# Substitutions in an antibody Fv modelled against Flavobacterium histone H1

Target, histone H1 from Flavobacterium (possibly a single domain): MTFEQIKKLMRYGDYAILGEMLRINTEAAKMRFLRGDKEAKRAMELIVGTRKKMIAEFIKKRKNAPQS

Starting antibody Fv: VH: QVQLVQSGAEVKKPGASVKVSCKASGYTFTDSVINWMRQAPGQGLEWMGWINVKERRPTYADKFQGRVTFTLDTSISTAYMELSRLRSDDTAVYYCARDIEYGDVYVIDYWGQGTLVTVSS VL: DVVMTQSPLSLPVTLGQPASISCRSSQSLRINKDNSYLHWYLQKPGQSPQLLIYLASKRFSGVPDRFSGSGSGTDFTLKISRVEAEDVGVYYCMQGLHLPLTFGQGTKLEIK

Predicted complex (target, then binder):
């Protein structure tokens, strides 16, 4: 994903999650991402991508669920 | 050996624009973030912003937003800073500097030699 | 903006004697248990700045071991164990954690 695509998918609190993944505080994680660090970019892609997949899978299961 | 070589001194009138070049050598240019700083005569250092070379993505200090533009020519490993609508208080030495990963963070390690920009009527 | 405050601003020193420069930030620069996002630079007369110490205490390649950095959070110190003539110039601390990146006012070291 491009940096701009990632930023469009980011939500409040995602930098805190990034900090947990990188084992640094939220502000330091944000600075690594803003500087374009590859590891920070990859980790943020995982955050936003996983969230998108979870939502899509839940919606798909609702469409296919038997109605009672 | 890492080197950042900047373009020569400039004399400008108020209202004009200036474009400073910064040619990098001795390392993989796309691995770095290029920072721009300035230093008015007899004064301290002021950060103007940076550009991530690989992503081609600038970030500007709020004070300079709308007046400064960072660009790149990666075919010649060169970064550019253009400052428009110059005022007399823009008189300063302008520096480019390499910002590269050391462990968990980026560090500004090597600086260009500086470019004096003088703005006078 | 994070304000970086250096002390003293003028530091006359006798050759061979120790020197100490203080830098205080208006906000914590700690990034984890061990590291703070604070760097020290020397600008020799007529030259561009050169990196001495990064992450508060780590000596950059080629920097003599008479230079040392310490501190964490908001209070930092650069020490020179024995001042040499080549150490003359202006010393700056810089924080890298908060935008905009900010520098201290500088400490001018002179030989008296």
């Amino acid at each position: 994903m491009t940096f701009e695509q990632i930023k469009k998918l980011m939500r409040y609190g995602d930098y805190a999650i990034l900090g947990e993944m990188l084992r640094i505080n939220t502000e330091a994680a944000k600075m690594r991402f803003l500087r374009g660090d590859k590891e920070a970019k990859r980790a943020m892609e995982l955050i936003v991508g996983t969230r998108k997949k979870m939502i899509a899978e839940f919606i798909k299961k609702r469409k296919n669920a038997p109605q009672s | 050996q890492v080197q950042l070589v900047q373009s020569g001194a400039e004399v400008k009138k108020p209202g004009a624009s200036v474009k400073v070049s910064c040619k990098a050598s001795g390392y993989t240019f796309t691995d770095s973030v290029i920072n721009w700083m300035r230093q008015a005569p007899g004064q301290g250092l002021e950060w103007m912003g940076w550009i991530n070379v690989k992503e081609r993505r600038p970030t500007y200090a709020d004070k300079f937003q709308g007046r400064v533009t960072f660009t790149l020519d990666t075919s010649i490993s060169t970064a550019y800073m253009e400052l428009s609508r110059l005022r007399s208080d823009d008189t300063a030495v302008y520096y480019c500097a390499r910002d590269i990963e050391y462990g968990d963070v980026y560090v500004i390690d090597y600086w260009g030699q500086g470019t004096l920009v003088t703005v006078s009527s | 903006d994070v304000v970086m405050t250096q002390s003293p601003l003028s530091l006359p020193v006798t050759l061979g004697q120790p020197a100490s420069i203080s830098c205080r930030s208006s906000q914590s620069l700690r990034i984890n248990k061990d590291n703070s996002y604070l760097h020290w630079y020397l600008q020799k007369p007529g030259q561009s700045p050169q990196l001495l110490i990064y992450l508060a205490s780590k000596r950059f390649s080629g920097v003599p071991d008479r230079f040392s950095g310490s501190g964490s959070g908001t209070d930092f110190t650069l020490k020179i164990s024995r001042v040499e003539a080549e150490d003359v110039g202006v010393y700056y601390c810089m924080q890298g954690l908060h935008l905009p990146l900010t520098f201290g006012q500088g400490t001018k070291l002179e030989i008296k």

The site centered on target residues 23 to 41, a stretch of helices and loops, and also included F3. Target R35 lay among residues from both antibody chains. The light chain met target N25, E27 and A28, while the heavy chain faced the charged residues R32, D37, K38 and K41.

All structures and binding outcomes here are predictions, unsupported by any experimental measurement. Each variant was compared with the parent sequence, the best design at that point. Numbering is sequential within each chain and follows no antibody scheme.

## Light-chain L to W at position 97

Changing L to W at light-chain position 97, in CDR-L3, weakened predicted binding. The leucine had rested against target E27 and A28. The variant could not be placed reliably on the target, so a poor fit of the large indole ring was only an inference.

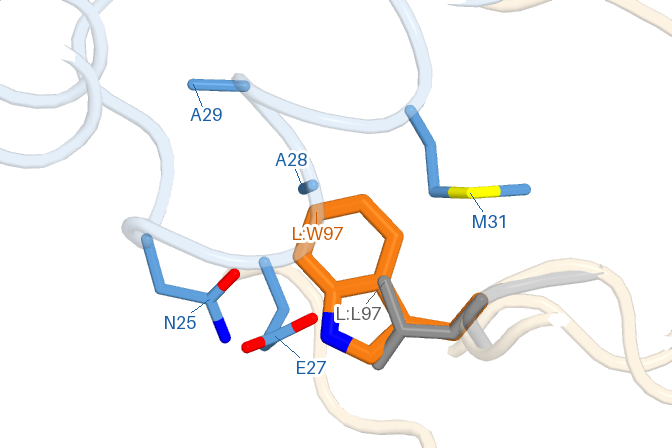
Light-chain L to W at position 97 is overlaid on the parent pose, with the old side chain gray, the new one orange and target residues, including E27 and A28, blue. The close-ups each come from a single predicted structure, whose polar contacts are dashed; a bond that most other predictions lack is treated as absent in the text.

## Heavy-chain K to E at position 54

The substitution of K to E at heavy-chain position 54, in CDR-H2, was computed to be favorable. The lysine had held a positive charge near target K38, whereas glutamate formed a salt bridge with it. Turning repulsion into attraction probably explained the gain, and this variant became the parent sequence.

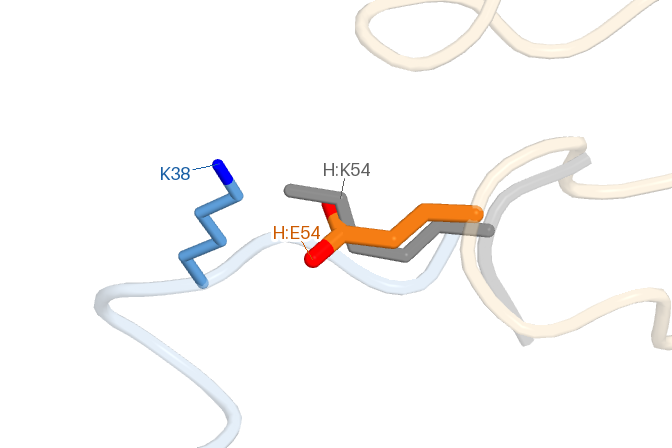
Heavy-chain K to E at position 54 is shown beside target K38.

## Heavy-chain R to K at position 57

Predicted binding was essentially unchanged by R to K at heavy-chain position 57, in CDR-H2. Arginine had lain against target F3 and hydrogen-bonded to the L34 backbone. Lysine instead paired with target E4, close to the like charge of K7. Heavy-chain E55 gained contact with target F3, and heavy-chain Y106 a hydrogen bond to target D37. These changes may have cancelled out, and arginine was kept.

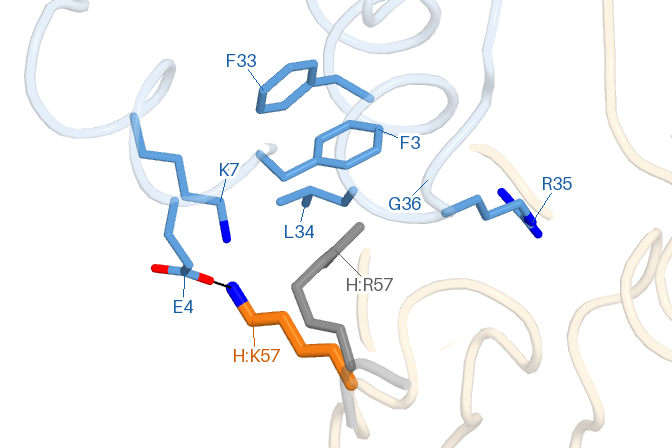
Heavy-chain R to K at position 57 is shown with target F3, E4, K7 and L34.

## Light-chain L to H at position 97

With L to H at light-chain position 97, predicted binding was weaker. Histidine touched target E27 and A28 as leucine had, so the contacts did not explain the loss. Together with the tryptophan variant, this suggested that an aliphatic side chain suited the spot better than a ring.

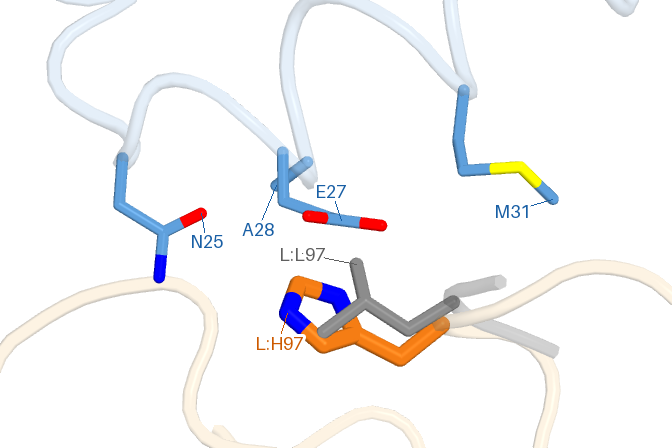
Light-chain L to H at position 97 appears near target E27 and A28.

## Heavy-chain N to W at position 52

N to W at heavy-chain position 52, in CDR-H2, was computed to be unfavorable. Asparagine had hydrogen-bonded to the backbone of target R35. No dependable model of the variant complex emerged, although tryptophan may have been hard to accommodate so near the target backbone.

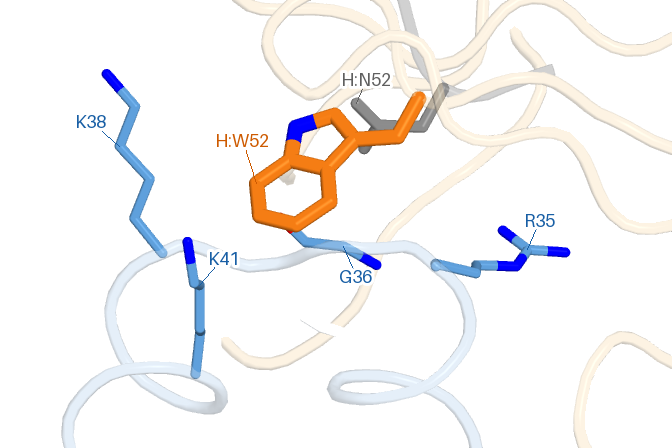
Heavy-chain N to W at position 52 is drawn with target R35, G36, K38 and K41.

## Heavy-chain N to Y at position 52

The variant with N to Y at heavy-chain position 52 had weaker predicted binding. Its placement was also uncertain, leaving it unclear what replaced the hydrogen bond to target R35. The parent sequence kept asparagine.

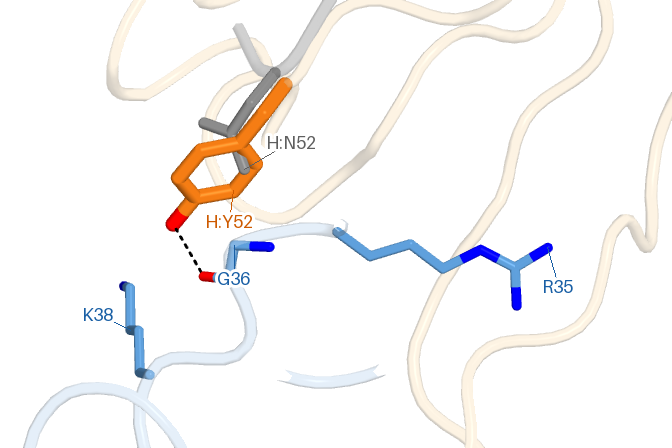
Heavy-chain N to Y at position 52 is drawn with target R35, G36 and K38.

## Heavy-chain V to Y at position 105

Changing V to Y at heavy-chain position 105, in CDR-H3, strengthened predicted binding. Valine had made no consistent contact, while tyrosine lay against target R32. Aromatic rings pair well with arginine, which plausibly contributed. Heavy-chain D104 also settled against target R32, though near the like charge of E39, and light-chain I31 reached target I24. The substitution was carried forward.

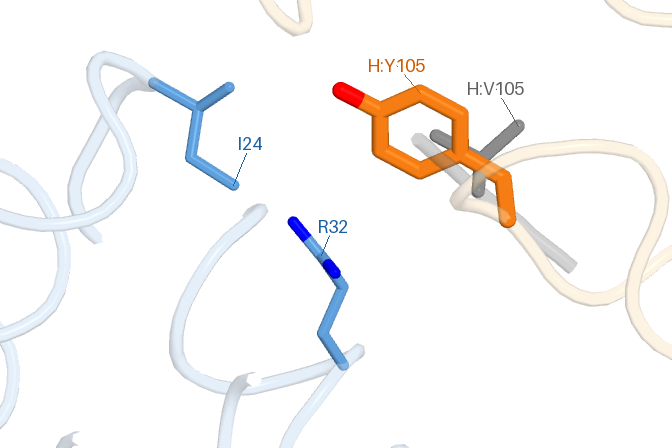
Heavy-chain V to Y at position 105 is shown with target I24 and R32.

## Heavy-chain V to L at position 33

Predicted binding was stronger after V to L at heavy-chain position 33, in CDR-H1. Valine had only grazed target R35, and the longer leucine packed against it. That closer fit apparently outweighed two losses: the contact of heavy-chain W50 with target L34, and the salt bridge from heavy-chain D99 to target R35. Leucine joined the parent sequence.

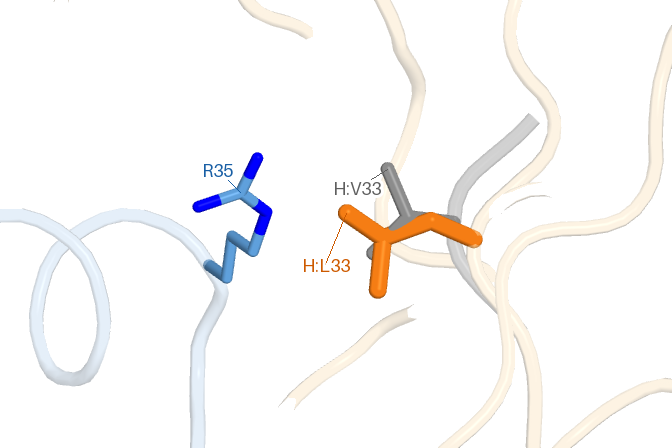
Heavy-chain V to L at position 33 appears beside target R35.

## Light-chain G to L at position 96

G to L at light-chain position 96, in CDR-L3, was computed to be unfavorable. Both residues hydrogen-bonded to target R35 through their backbone. Heavy-chain W50 and D99 regained their lost contacts, but heavy-chain D104 no longer packed against target R32. The added side chain may have disturbed neighboring loops, though the contacts gave no clear cause.

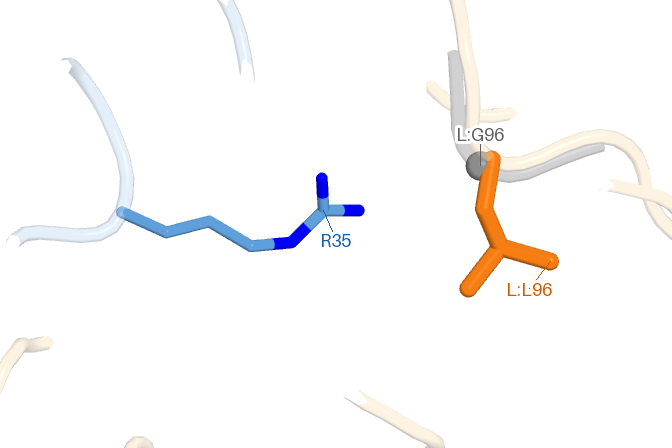
Light-chain G to L at position 96 appears beside target R35.

## Heavy-chain E to N at position 101

The substitution of E to N at heavy-chain position 101, in CDR-H3, left predicted binding about the same. A negative charge near target D37 gave way to a hydrogen bond with it. The contacts did not reveal why this brought no gain, and glutamate stayed.

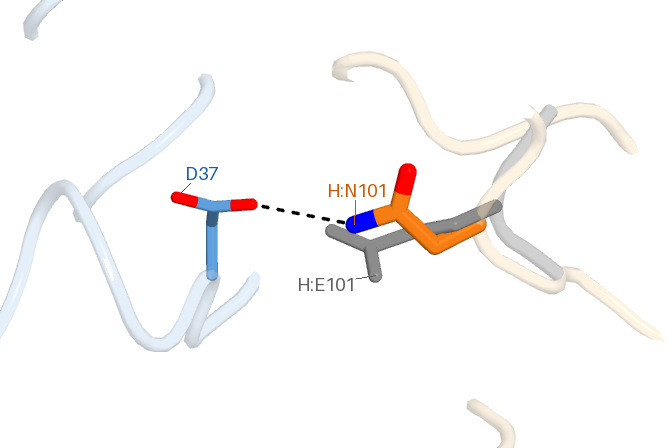
Heavy-chain E to N at position 101 is shown with target D37.

## Light-chain R to K at position 30

R to K at light-chain position 30, in CDR-L1, was computed to be neutral. Either residue hydrogen-bonded to target N25 through its backbone, which probably made the choice between these side chains unimportant. Arginine was retained.

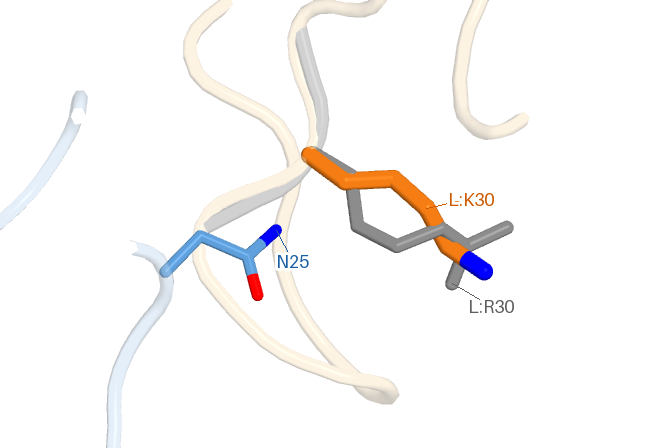
Light-chain R to K at position 30 is shown with target N25.

## Heavy-chain N to H at position 52

With N to H at heavy-chain position 52, predicted binding was much weaker. Histidine lay against target G36, and the hydrogen bond to the R35 backbone disappeared. Heavy-chain W50 gained contact with target L34, and heavy-chain E55 and D99 formed salt bridges with target K41 and R35, respectively, without compensating. Histidine was the smallest ring tried here, so bulk alone seemed unlikely to explain the large drop.

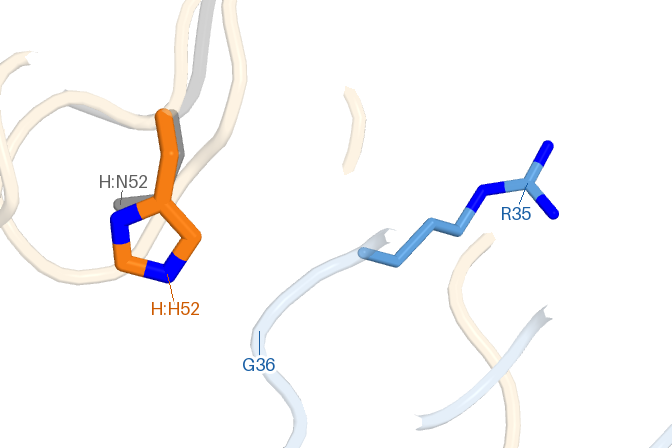
Heavy-chain N to H at position 52 is drawn with target R35 and G36.

## Light-chain I to Y at position 31

Changing I to Y at light-chain position 31, in CDR-L1, weakened predicted binding. Tyrosine kept the contacts with target I24, N25 and A28, added hydrogen bonding to N25 and reached R32. Heavy-chain D99 regained its salt bridge. However, heavy-chain D104 and Y105 lost their packing against target R32, and the D104 backbone lost its hydrogen bond to it. The new ring may have competed with CDR-H3 for that arginine.

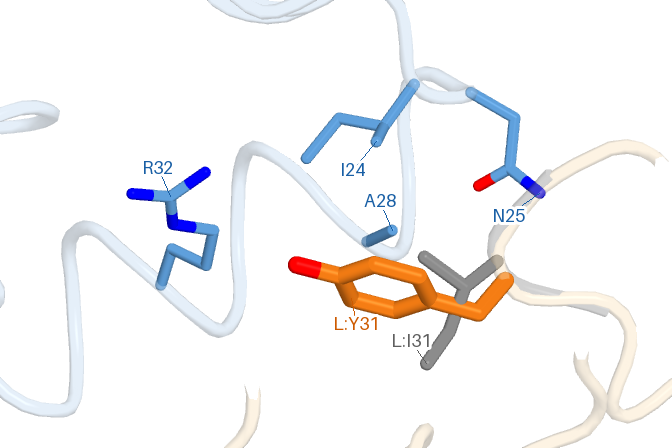
Light-chain I to Y at position 31 appears with target I24, N25, A28 and R32.

## Heavy-chain E to D at position 54

E to D at heavy-chain position 54 made little difference to predicted binding. Glutamate had formed a salt bridge with target K38, which the shorter aspartate scarcely reached. Removing the original positive charge may therefore have mattered more than the bridge itself. Glutamate was kept.

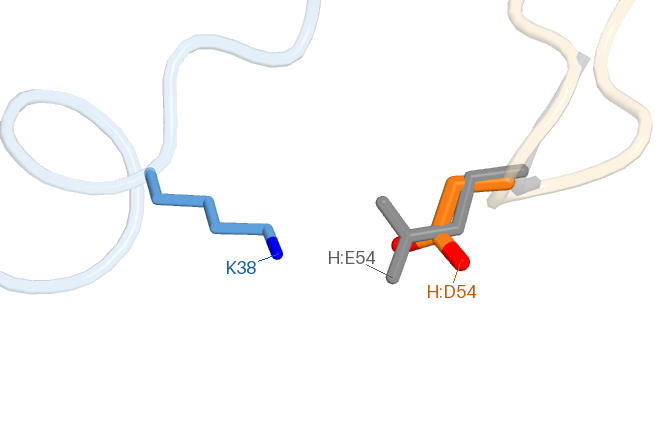
Heavy-chain E to D at position 54 is shown beside target K38.

## Heavy-chain N to Q at position 52

Predicted binding held roughly steady with N to Q at heavy-chain position 52. Glutamine lacked the hydrogen bond and only brushed target R35 and G36, while heavy-chain W50 gained contact with target L34 and heavy-chain E55 paired with target K41. The hydrogen bond thus appeared dispensable, and a flexible amide may have fitted where rigid rings did not. Asparagine remained.

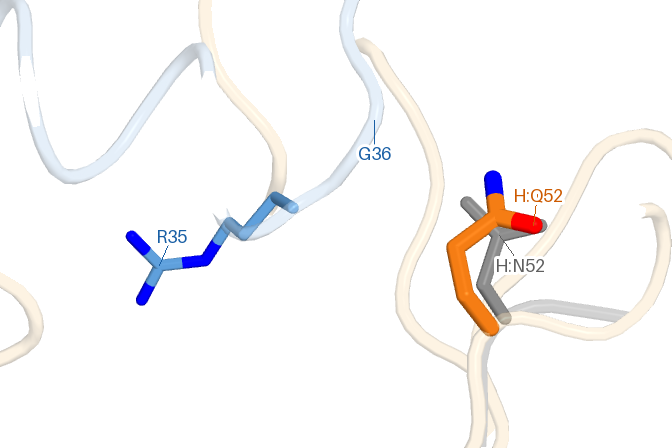
Heavy-chain N to Q at position 52 is drawn with target R35 and G36.

## Final sequence and predicted preferences

The best design carried three heavy-chain substitutions: V to L at position 33, K to E at position 54 and V to Y at position 105. Its predicted binding was much stronger than that of the starting Fv, and its interface was modelled with confidence.

Final antibody Fv: VH: QVQLVQSGAEVKKPGASVKVSCKASGYTFTDSLINWMRQAPGQGLEWMGWINVEERRPTYADKFQGRVTFTLDTSISTAYMELSRLRSDDTAVYYCARDIEYGDYYVIDYWGQGTLVTVSS VL: DVVMTQSPLSLPVTLGQPASISCRSSQSLRINKDNSYLHWYLQKPGQSPQLLIYLASKRFSGVPDRFSGSGSGTDFTLKISRVEAEDVGVYYCMQGLHLPLTFGQGTKLEIK

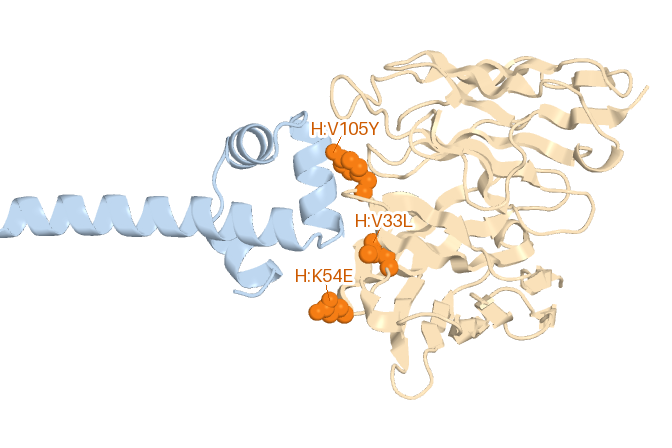
The final complex is shown with the target pale blue, the Fv pale orange and side chains that differ from the start as orange spheres.

The predictions favored close packing around two target arginines. R35 was enclosed by heavy-chain L33, W50 and Y106 and light-chain Y37, with hydrogen bonds from heavy-chain N52 and the light-chain G96 backbone. R32 was held by heavy-chain D104 and Y105. On the heavy chain, the preferred side chains were leucine at 33, an amide at 52, an acid at 54 facing target K38, and tyrosine at 105. On the light chain, they were aliphatic residues at 31 and 97, both against target A28, with glycine at 96.

The predictions disfavored rings at heavy-chain 52 and light-chain 31 and 97, leucine at light-chain 96, and a positive charge beside target K38. Lysine at heavy-chain 57 or light-chain 30 and asparagine at heavy-chain 101 were tolerated, with no computed advantage.